Target, a tautomerase from Actinomycetes (possibly one domain of the protein): MPLVRITQQDVRTPAQARQMADIVQDVMLELFAAPPGDRYQILETLPVGSILAEDTGLGIERSDGVVIIHVTQQGRSTEQKQAVYAALADRLAAADLVRPEDLILSVVHNDREDWSFGHGRAQFLTGEL

Starting binder, a 63-residue minibinder: SPEELIKEIVEAAKKDPELRKNAFLKFRPKFEYYRKVLGEEGQRKLLEDAWWALKKEFPEDFH

Folding the sequences together gives this model.
């Protein structure tokens, strides 16, 4: 049940931004074991200059095309995470949407009780999920 | 066949609990093969069918 937040700067057309979100969703289904019908995405577009990203000494130069993707999930493995990082870098670059140097990911773990999908219920705890 | 792949995945996951979490990753080349054979919609249905088969067998591990 991944929740995905895609934050970009205003350097892509709406069609390109949607294509990026679709690629992210494909990777969630293929490599992150996302359930059928499970798409929870926030696509944020900010003015150029809003994302301040350096390189932690890695020698990576960012451009105005920098994208930060946050994923909140439960129970995914280190191997699944590494596969997702690699697949997103490869597929977004192959689509001419995001350079590998501009792609930053952070994955956060939570638990079954940390989700409510509506009606004020915790659907993993009620047995609805 | 798609049905045989799903059976193979479930049987592998029964033998190896570590595979349950990584089933889609371990069988990634076969899902990619079926994307070429069945198209994207056909692959998506196969991924969904595999997910439900695994959920049925291991309800605590798939969410």
């Amino acid at each position: 049940m991944p929740l995905v937040r895609i934050t970009q700067q205003d350097v892509r057309t709406p069609a390109q931004a949607r294509q990026m979100a679709d690629i992210v969703q494909d990777v969630m289904l293929e490599l992150f074991a996302a359930p059928p019908g499970d798409r929870y995405q926030i696509l944020e577009t900010l003015p150029v200059g809003s994302i301040l990203a350096e390189d932690t000494g890695l020698g990576i130069e960012r451009s105005d095309g920098v994208v930060i993707i946050h994923v909140t999930q439960q129970g995914r493995s280190t191997e699944q995470k590494q596969a997702v990082y690699a697949a997103l870098a490869d597929r977004l670059a192959a689509a001419d949407l995001v350079r590998p140097e501009d792609l930053i990911l952070s994955v956060v773990h939570n638990d079954r009780e940390d989700w409510s999908f509506g009606h004020g219920r915790a659907q993993f705890l009620t047995g609805e999920l | 066949s798609p049905e045989e792949l799903i059976k193979e995945i479930v049987e592998a996951a029964k033998k190896d609990p570590e595979l349950r979490k990584n089933a889609f990753l371990k069988f990634r080349p076969k899902f990619e093969y079926y994307r070429k054979v069945l198209g994207e919609e056909g692959q998506r249905k196969l991924l969904e069918d595999a997910w439900w088969a695994l959920k049925k067998e291991f309800p605590e591990d798939f969410h």

The site on the target comprised a helical stretch from Asp26 to Leu31, the adjoining Ala33–Pro36 loop, and the Gln74–Ser77 loop leading into a helix bearing Glu79, Gln80, Ala83 and Arg91. Target Met1 and Phe124 also took part. All structures and effects on binding described here were computed from predicted models of the interface, not measured.

In the starting binder, Lys21, Asn22 and Leu25 of helix 2 met the target between Gly75 and Ala83, while Phe24 and Arg28 rested on target Ala33 and Leu31, respectively. On binder helix 3, Arg44 and Leu47 met target Asp26 and Glu30, and Glu48, Trp51 and Trp52 gathered around the target's Ala33–Pro36 loop. The binder's terminal His63 reached target Met1, Gln74, Arg76 and Phe124. At each step, a script mutated the running best binder, and the variant was compared with it.

Step 1 introduced Leu25→Val in helix 2, and the modelled interface improved greatly. Leucine had packed against target Glu79 and Ala83; valine kept these contacts and added target Gln80. Binder Asn22 and Lys26 also came to rest on target Glu79, although binder Glu18 now lay near that like charge. The shorter side chain probably let the two helices sit closer together. This variant became the running best.

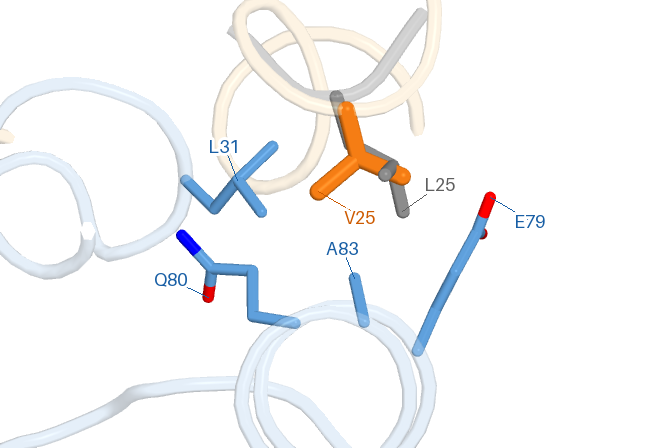
Leu25→Val beside target Leu31, Glu79, Gln80 and Ala83, with the old side chain in gray, the new one in orange and target residues in blue. Dashes in these pictures mark polar contacts in a single prediction; a bond that most other predictions lack is treated as absent in the text.

Step 2 combined Asn22→His with Arg44→Leu and ranked far lower. Asparagine had hydrogen-bonded to target Ser77 and Glu79, whereas histidine only packed against target Glu79 and Gln80. On helix 3, leucine gave up arginine's salt bridge to target Asp26 and merely grazed target Leu29. Polar contacts were thus lost on both helices, and either loss could have mattered. The pair was discarded.

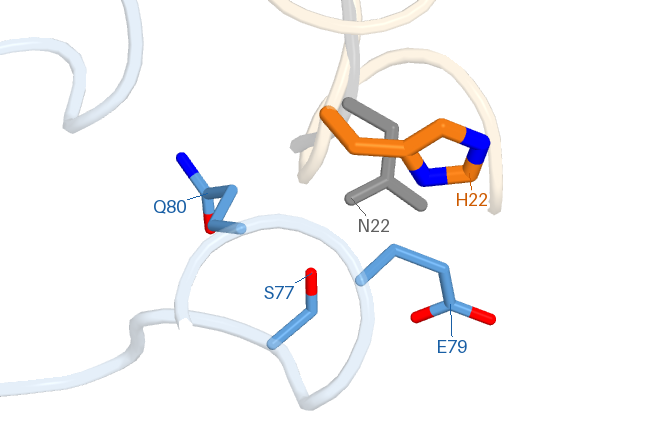
Asn22→His with target Ser77, Glu79 and Gln80.

In step 3, Leu47→Trp was predicted to be very harmful and was rejected. Leucine had lain on helix 3 against target Leu29 and Glu30. The variant could not be placed reliably on the target, so its contacts were unknown, but the indole ring may have been too bulky for this space.

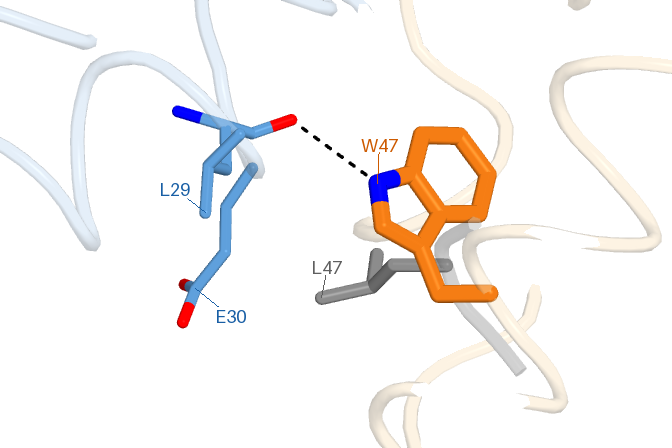
Leu47→Trp with target Leu29 and Glu30.

With Asn22→Ile and Leu47→Met in step 4, the modelled interface deteriorated sharply, and no dependable binding arrangement emerged. Isoleucine could not supply asparagine's hydrogen bonds to target Ser77 and Glu79, and methionine put a longer, more flexible chain where leucine had met target Leu29 and Glu30. Their effects could not be separated, and neither was kept.

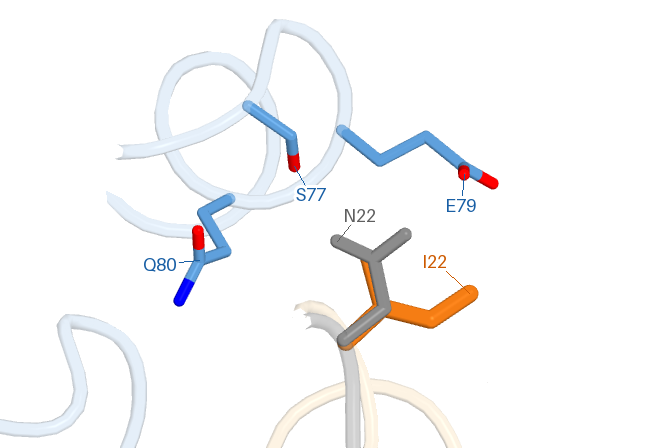
Asn22→Ile with target Ser77, Glu79 and Gln80.

Step 5 tested His63→Tyr at the binder's C-terminus, which scored about level with the running best. Tyrosine reproduced histidine's packing on target Gln74 and Phe124 and its backbone hydrogen bonds to target Met1 and Arg76. Those bonds did not involve the binder's side chain, which may explain why either aromatic ring served. The running best was unchanged.

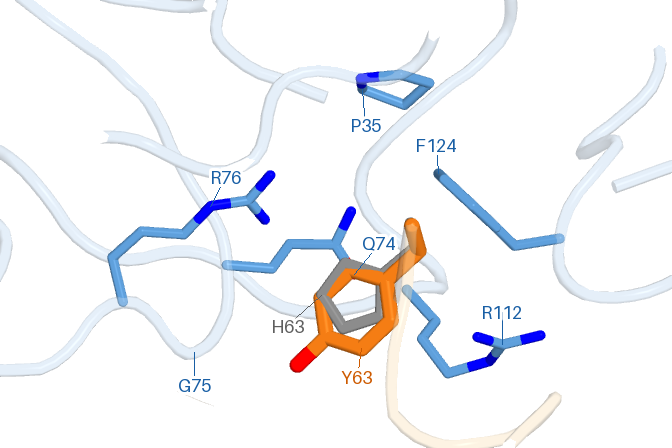
His63→Tyr among target Pro35, Gln74, Gly75, Arg76, Arg112 and Phe124.

Step 6 brought together Phe27→Tyr, Gln43→Leu and His63→Tyr, and the modelled interaction got stronger. Binder position 27 on helix 2 had no lasting target contact before or after, position 43 on helix 3 still only brushed target Glu30, and Tyr63 again matched histidine. The contacts did not explain the gain. Since His63→Tyr alone had been neutral, the other mutations or the combination probably contributed. All three were carried forward.

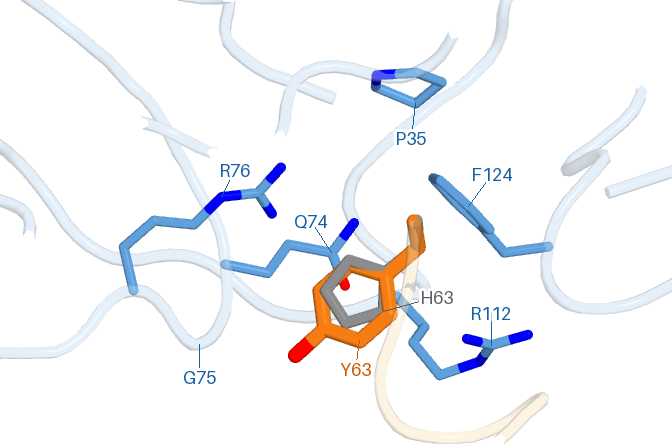
His63→Tyr with target Gln74, Gly75, Arg76 and Phe124.

In step 7, Ser1→Gly, Lys21→Arg and Arg44→His together left the ranking essentially unchanged. Binder position 1 stayed clear of the target. Arg21 lost lysine's hydrogen bond to the backbone of target Gly75, but packed on target Ser77 and kept its own backbone bond to target Gln80. His44 exchanged the salt bridge with target Asp26 for packing on target Asp26 and Leu29 and a hydrogen bond to target Glu30. Gains and losses may have balanced, and the set was not adopted.

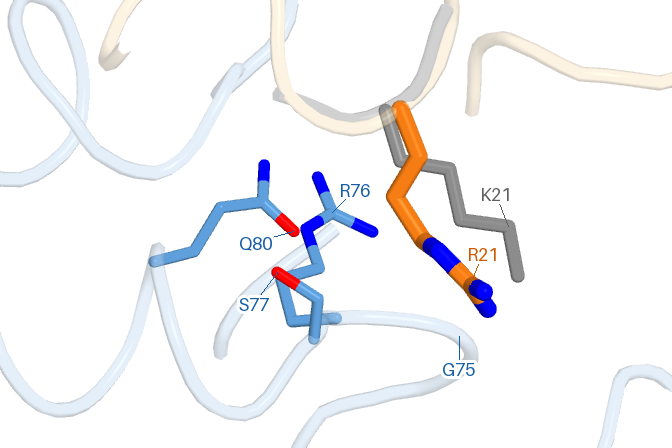
Lys21→Arg with target Gly75, Arg76, Ser77 and Gln80.

Step 8, comprising Asn22→Gln, Phe24→Arg and Trp51→Val, scored far below the running best and was dropped. Its position on the target was uncertain. Trp51 had covered the target's Ala33–Pro36 loop and hydrogen-bonded to the Ala33 backbone, roles that a small aliphatic side chain could hardly fill. Arginine also put a charge where Phe24 had met target Ala33, and glutamine lengthened the amide that had bonded to target Ser77. Any of these could have contributed.

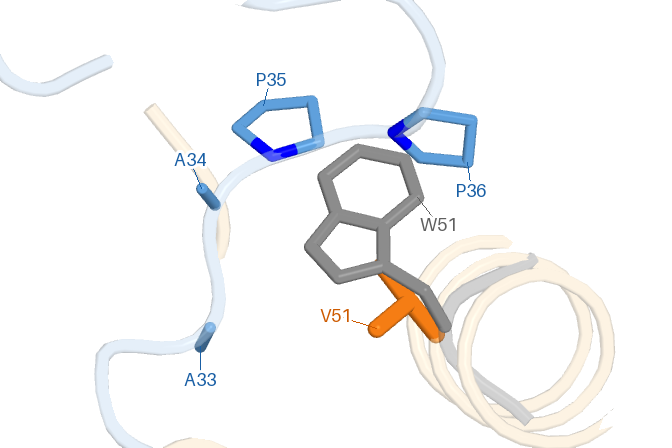
Trp51→Val with target Ala33, Ala34, Pro35 and Pro36, the variant laid onto the earlier design's pose.

Step 9 applied Arg44→His alone, which was predicted to be harmless but no help. The salt bridge to target Asp26 again gave way to packing on target Asp26 and Leu29 and a hydrogen bond to target Glu30. That bridge therefore seemed replaceable by another polar contact with this acidic patch. Arg44 was retained.

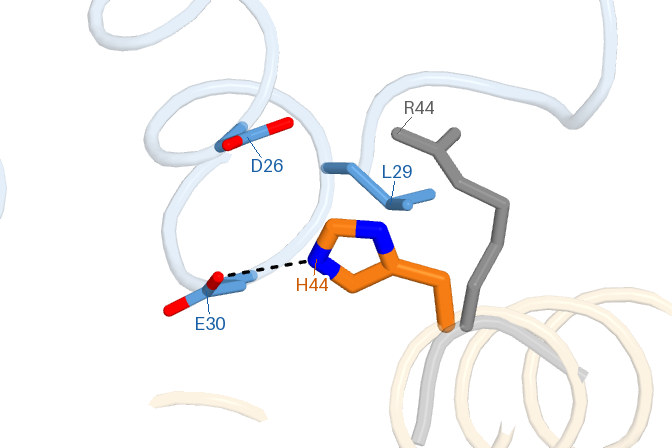
Arg44→His with target Asp26, Leu29 and Glu30.

Pairing Lys21→Arg with Arg44→His in step 10 made no appreciable difference to the modelled interface. This time Arg21 preserved the hydrogen bond to the target's Gly75 backbone and packed on target Gly75 and Ser77. His44 bonded to target Glu30, while binder Glu40 lay near the like charge of target Asp26. The added packing brought no net benefit, and the running best stood.

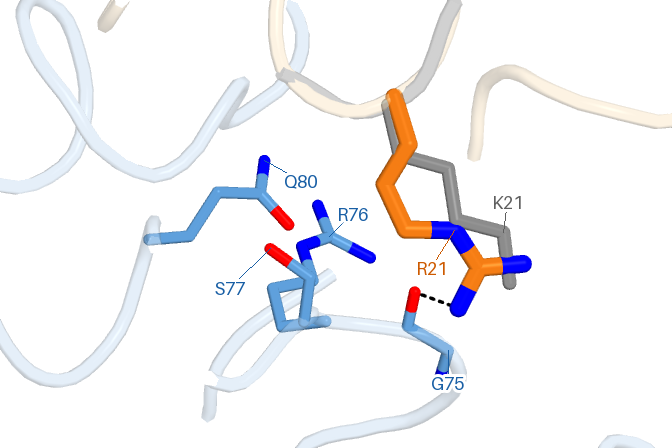
Lys21→Arg beside target Gly75, Arg76, Ser77 and Gln80.

In step 11, Asn22→Leu made the modelled interaction weaker and was rejected. Leucine, similar in size to asparagine, still packed on target Glu79 but could not hydrogen-bond to target Ser77. Because this mutation came alone, it suggested that the polar amide mattered here, consistent with the earlier variants at this position.

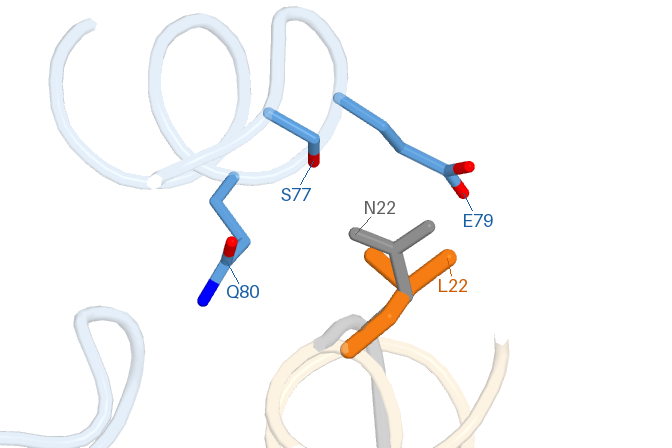
Asn22→Leu with target Ser77, Glu79 and Gln80.

Step 12 joined Lys21→Arg to Asp61→Tyr and ranked higher. Arg21 kept lysine's hydrogen bonds to target Gly75 and Gln80 and added packing on target Gly75. Position 61, in the binder's terminal loop, had no persistent target contact as either residue. Arg21 had brought no gain in earlier combinations, so an indirect effect of Tyr61 was plausible, but neither mutation was tested alone. Both entered the running best.

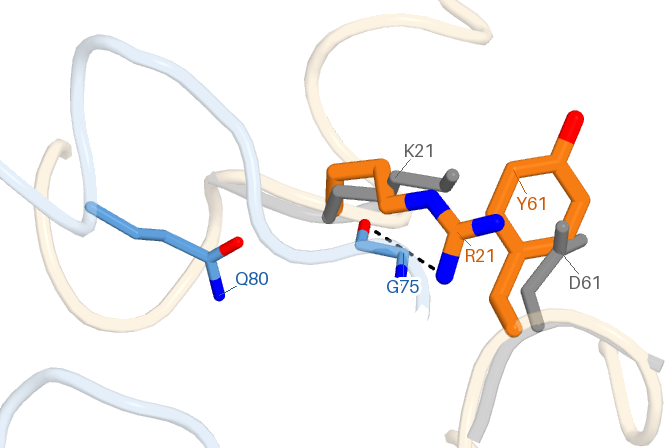
Lys21→Arg and Asp61→Tyr, with target Gly75 and Gln80.

Step 13 made Phe31→Leu and Arg44→His, and the variant ranked about the same. Position 31 on binder helix 2 did not engage the target in either form. His44 made its usual exchange of target Asp26's salt bridge for a hydrogen bond to target Glu30. Binder Phe24 gained packing on target Glu30 as Trp51 lost contact with target Ala34, shifts that may have offset each other. Neither mutation was kept.

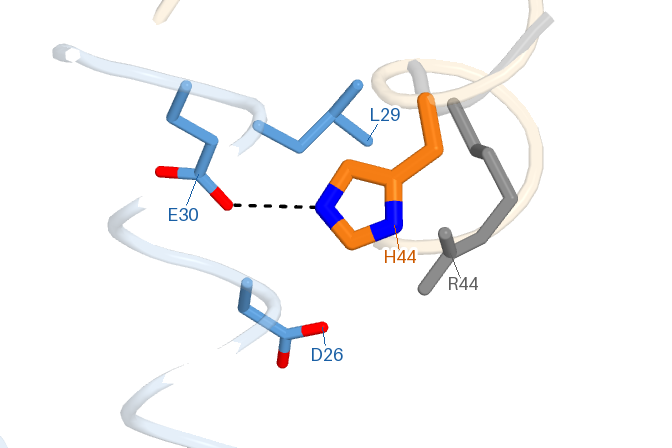
Arg44→His beside target Asp26, Leu29 and Glu30.

Ser1→Gly, tested alone in step 14, had no evident effect on the modelled interaction. Neither residue at the binder's N-terminus held a contact with the target, so removing the side chain presumably cost nothing at the interface. Ser1 remained.

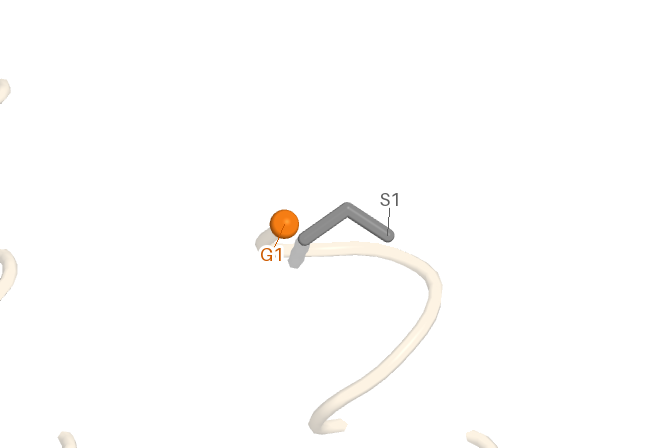
Ser1→Gly, with no target residue close enough to be drawn.

Step 15 combined Val37→Lys, Glu40→Asn and Arg44→His, and scored on a par with the running best. Position 37 on binder helix 2 stayed off the target. Asn40 removed a negative charge near target Glu30, and His44 hydrogen-bonded to that same glutamate. Relieving the like-charge pairing gave no net gain in this combination, perhaps because the repulsion was mild. The set was not carried forward.

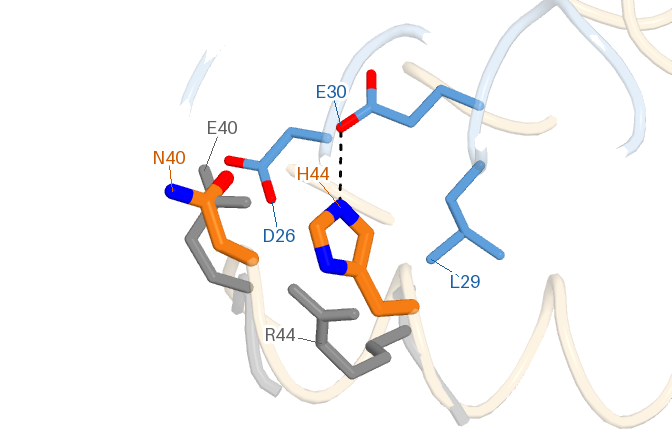
Arg44→His and Glu40→Asn with target Asp26, Leu29 and Glu30.

In step 16, Ser1→Gly with Arg44→His was predicted to be neutral, as each had been alone. Gly1 stayed away from the target, and His44 packed on target Asp26 and Leu29 while bonding to target Glu30, apparently compensating for the lost salt bridge. The running best was retained.

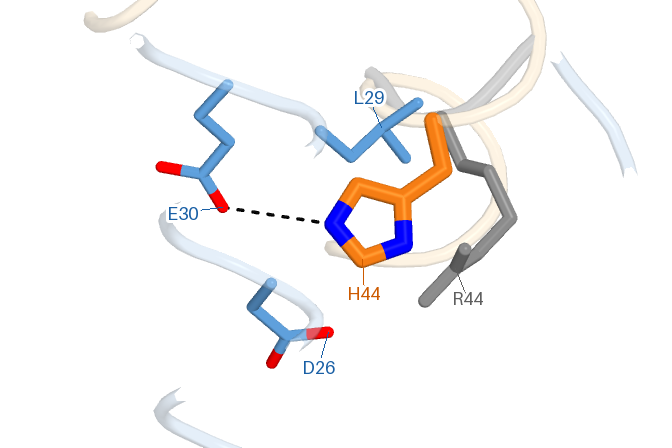
Arg44→His near target Asp26, Leu29 and Glu30.

Step 17 introduced Val25→Ser and Trp51→Val, and the modelled interface deteriorated severely, leaving no trustworthy placement of the binder. Serine offered less nonpolar surface to target Gln80 and Ala83, and valine lacked both the broad ring and the hydrogen-bond donor that tryptophan had presented to the target's Ala33–Pro36 loop. Packing was probably undermined on both helices, in unknown proportion. The variant was discarded.

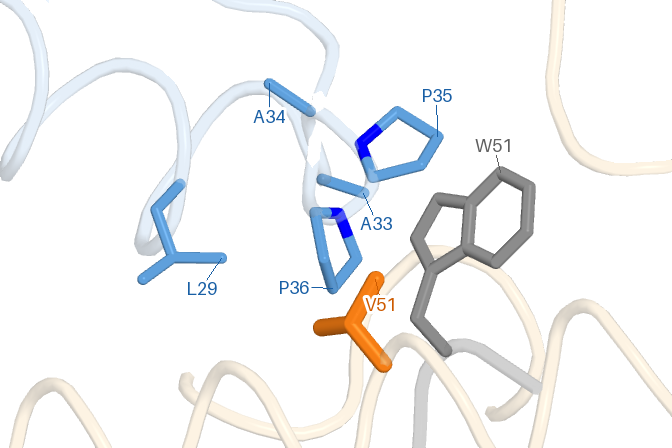
Trp51→Val with target Leu29, Ala33, Ala34, Pro35 and Pro36.

With Arg35→Lys and Glu48→Leu in step 18, the modelled interaction became much weaker. Arg35, on helix 2, had formed a salt bridge with target Glu30; lysine lost it yet remained near the positive charge of target Arg91. Leu48 packed on target Pro36 as glutamate had, while binder Trp51 lost contact with target Ala34. The missing salt bridge was a plausible cause, though Leu48 could not be excluded. Both were rejected.

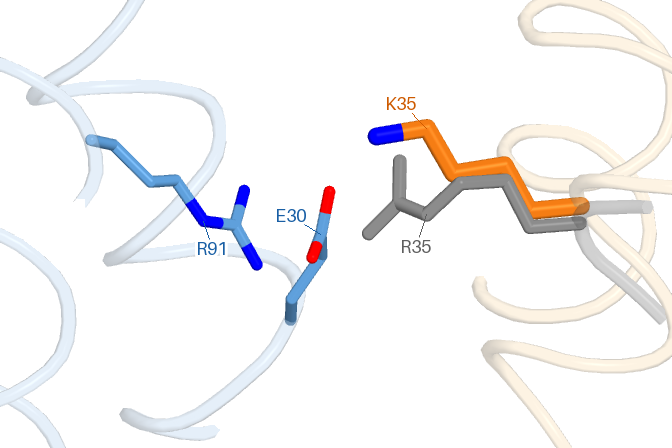
Arg35→Lys with target Glu30 and Arg91.

Step 19 combined Arg21→Ile, Arg28→Lys and Leu47→Arg, and ranked far below the running best. Ile21 kept its backbone bond to target Gln80 but lost the hydrogen bond and packing with target Gly75. Lys28 sat against target Leu31 much as arginine had. Arg47 formed a salt bridge with target Glu30 while binder Arg35 lost its own, suggesting competition for the same carboxylate. No single mutation could be blamed, and none was adopted.

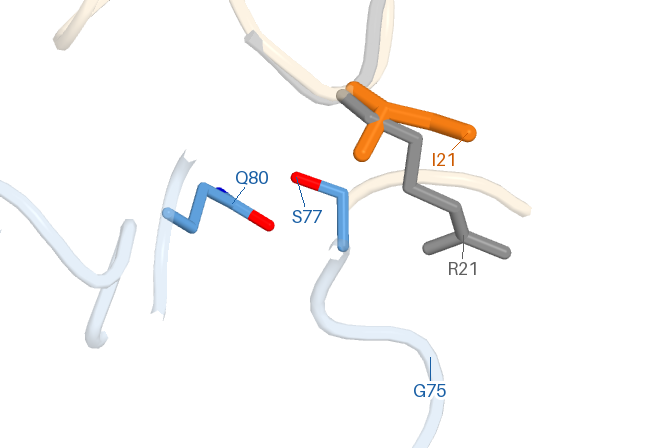
Arg21→Ile with target Gly75, Ser77 and Gln80.

The best design overall came from step 12 and carried Lys21→Arg, Leu25→Val, Phe27→Tyr, Gln43→Leu, Asp61→Tyr and His63→Tyr. It ranked far above the starting binder, and its interface was predicted with confidence.

Final binder: SPEELIKEIVEAAKKDPELRRNAFVKYRPKFEYYRKVLGEEGLRKLLEDAWWALKKEFPEYFY

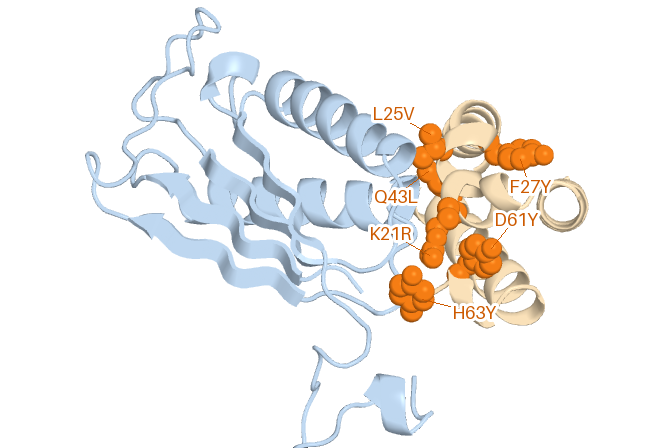
The final complex, with the target in pale blue, the binder in pale orange and side chains that differ from the start as orange spheres.

For this target, the predictions favored compact packing and specific hydrogen bonds along binder helix 2. The clearest evidence came from single mutations: valine over leucine at position 25, against target Gln80 and Ala83, and asparagine over leucine at 22, bonding to target Ser77. Lysine or arginine at binder position 21 could reach the target's Gly75 backbone, and arginine at 35 paired with target Glu30.

On binder helix 3, the predictions favored leucine at 47 against target Glu30, and arginine or histidine at 44 beside target Asp26 and Glu30. They also supported keeping Trp51 over the target's Ala33–Pro36 loop, with binder Phe24 on target Ala33. At the binder's C-terminus, histidine or tyrosine suited target Gln74 and Phe124. Binder Tyr27, Leu43 and Tyr61 accompanied gains despite little or no direct contact.

The changes most clearly to avoid were tryptophan at binder position 47 and a nonpolar side chain at 22. Shrinking Trp51, replacing Arg35 with lysine, or making 21 or 44 aliphatic was also disfavored, although those predictions rested only on combined mutations.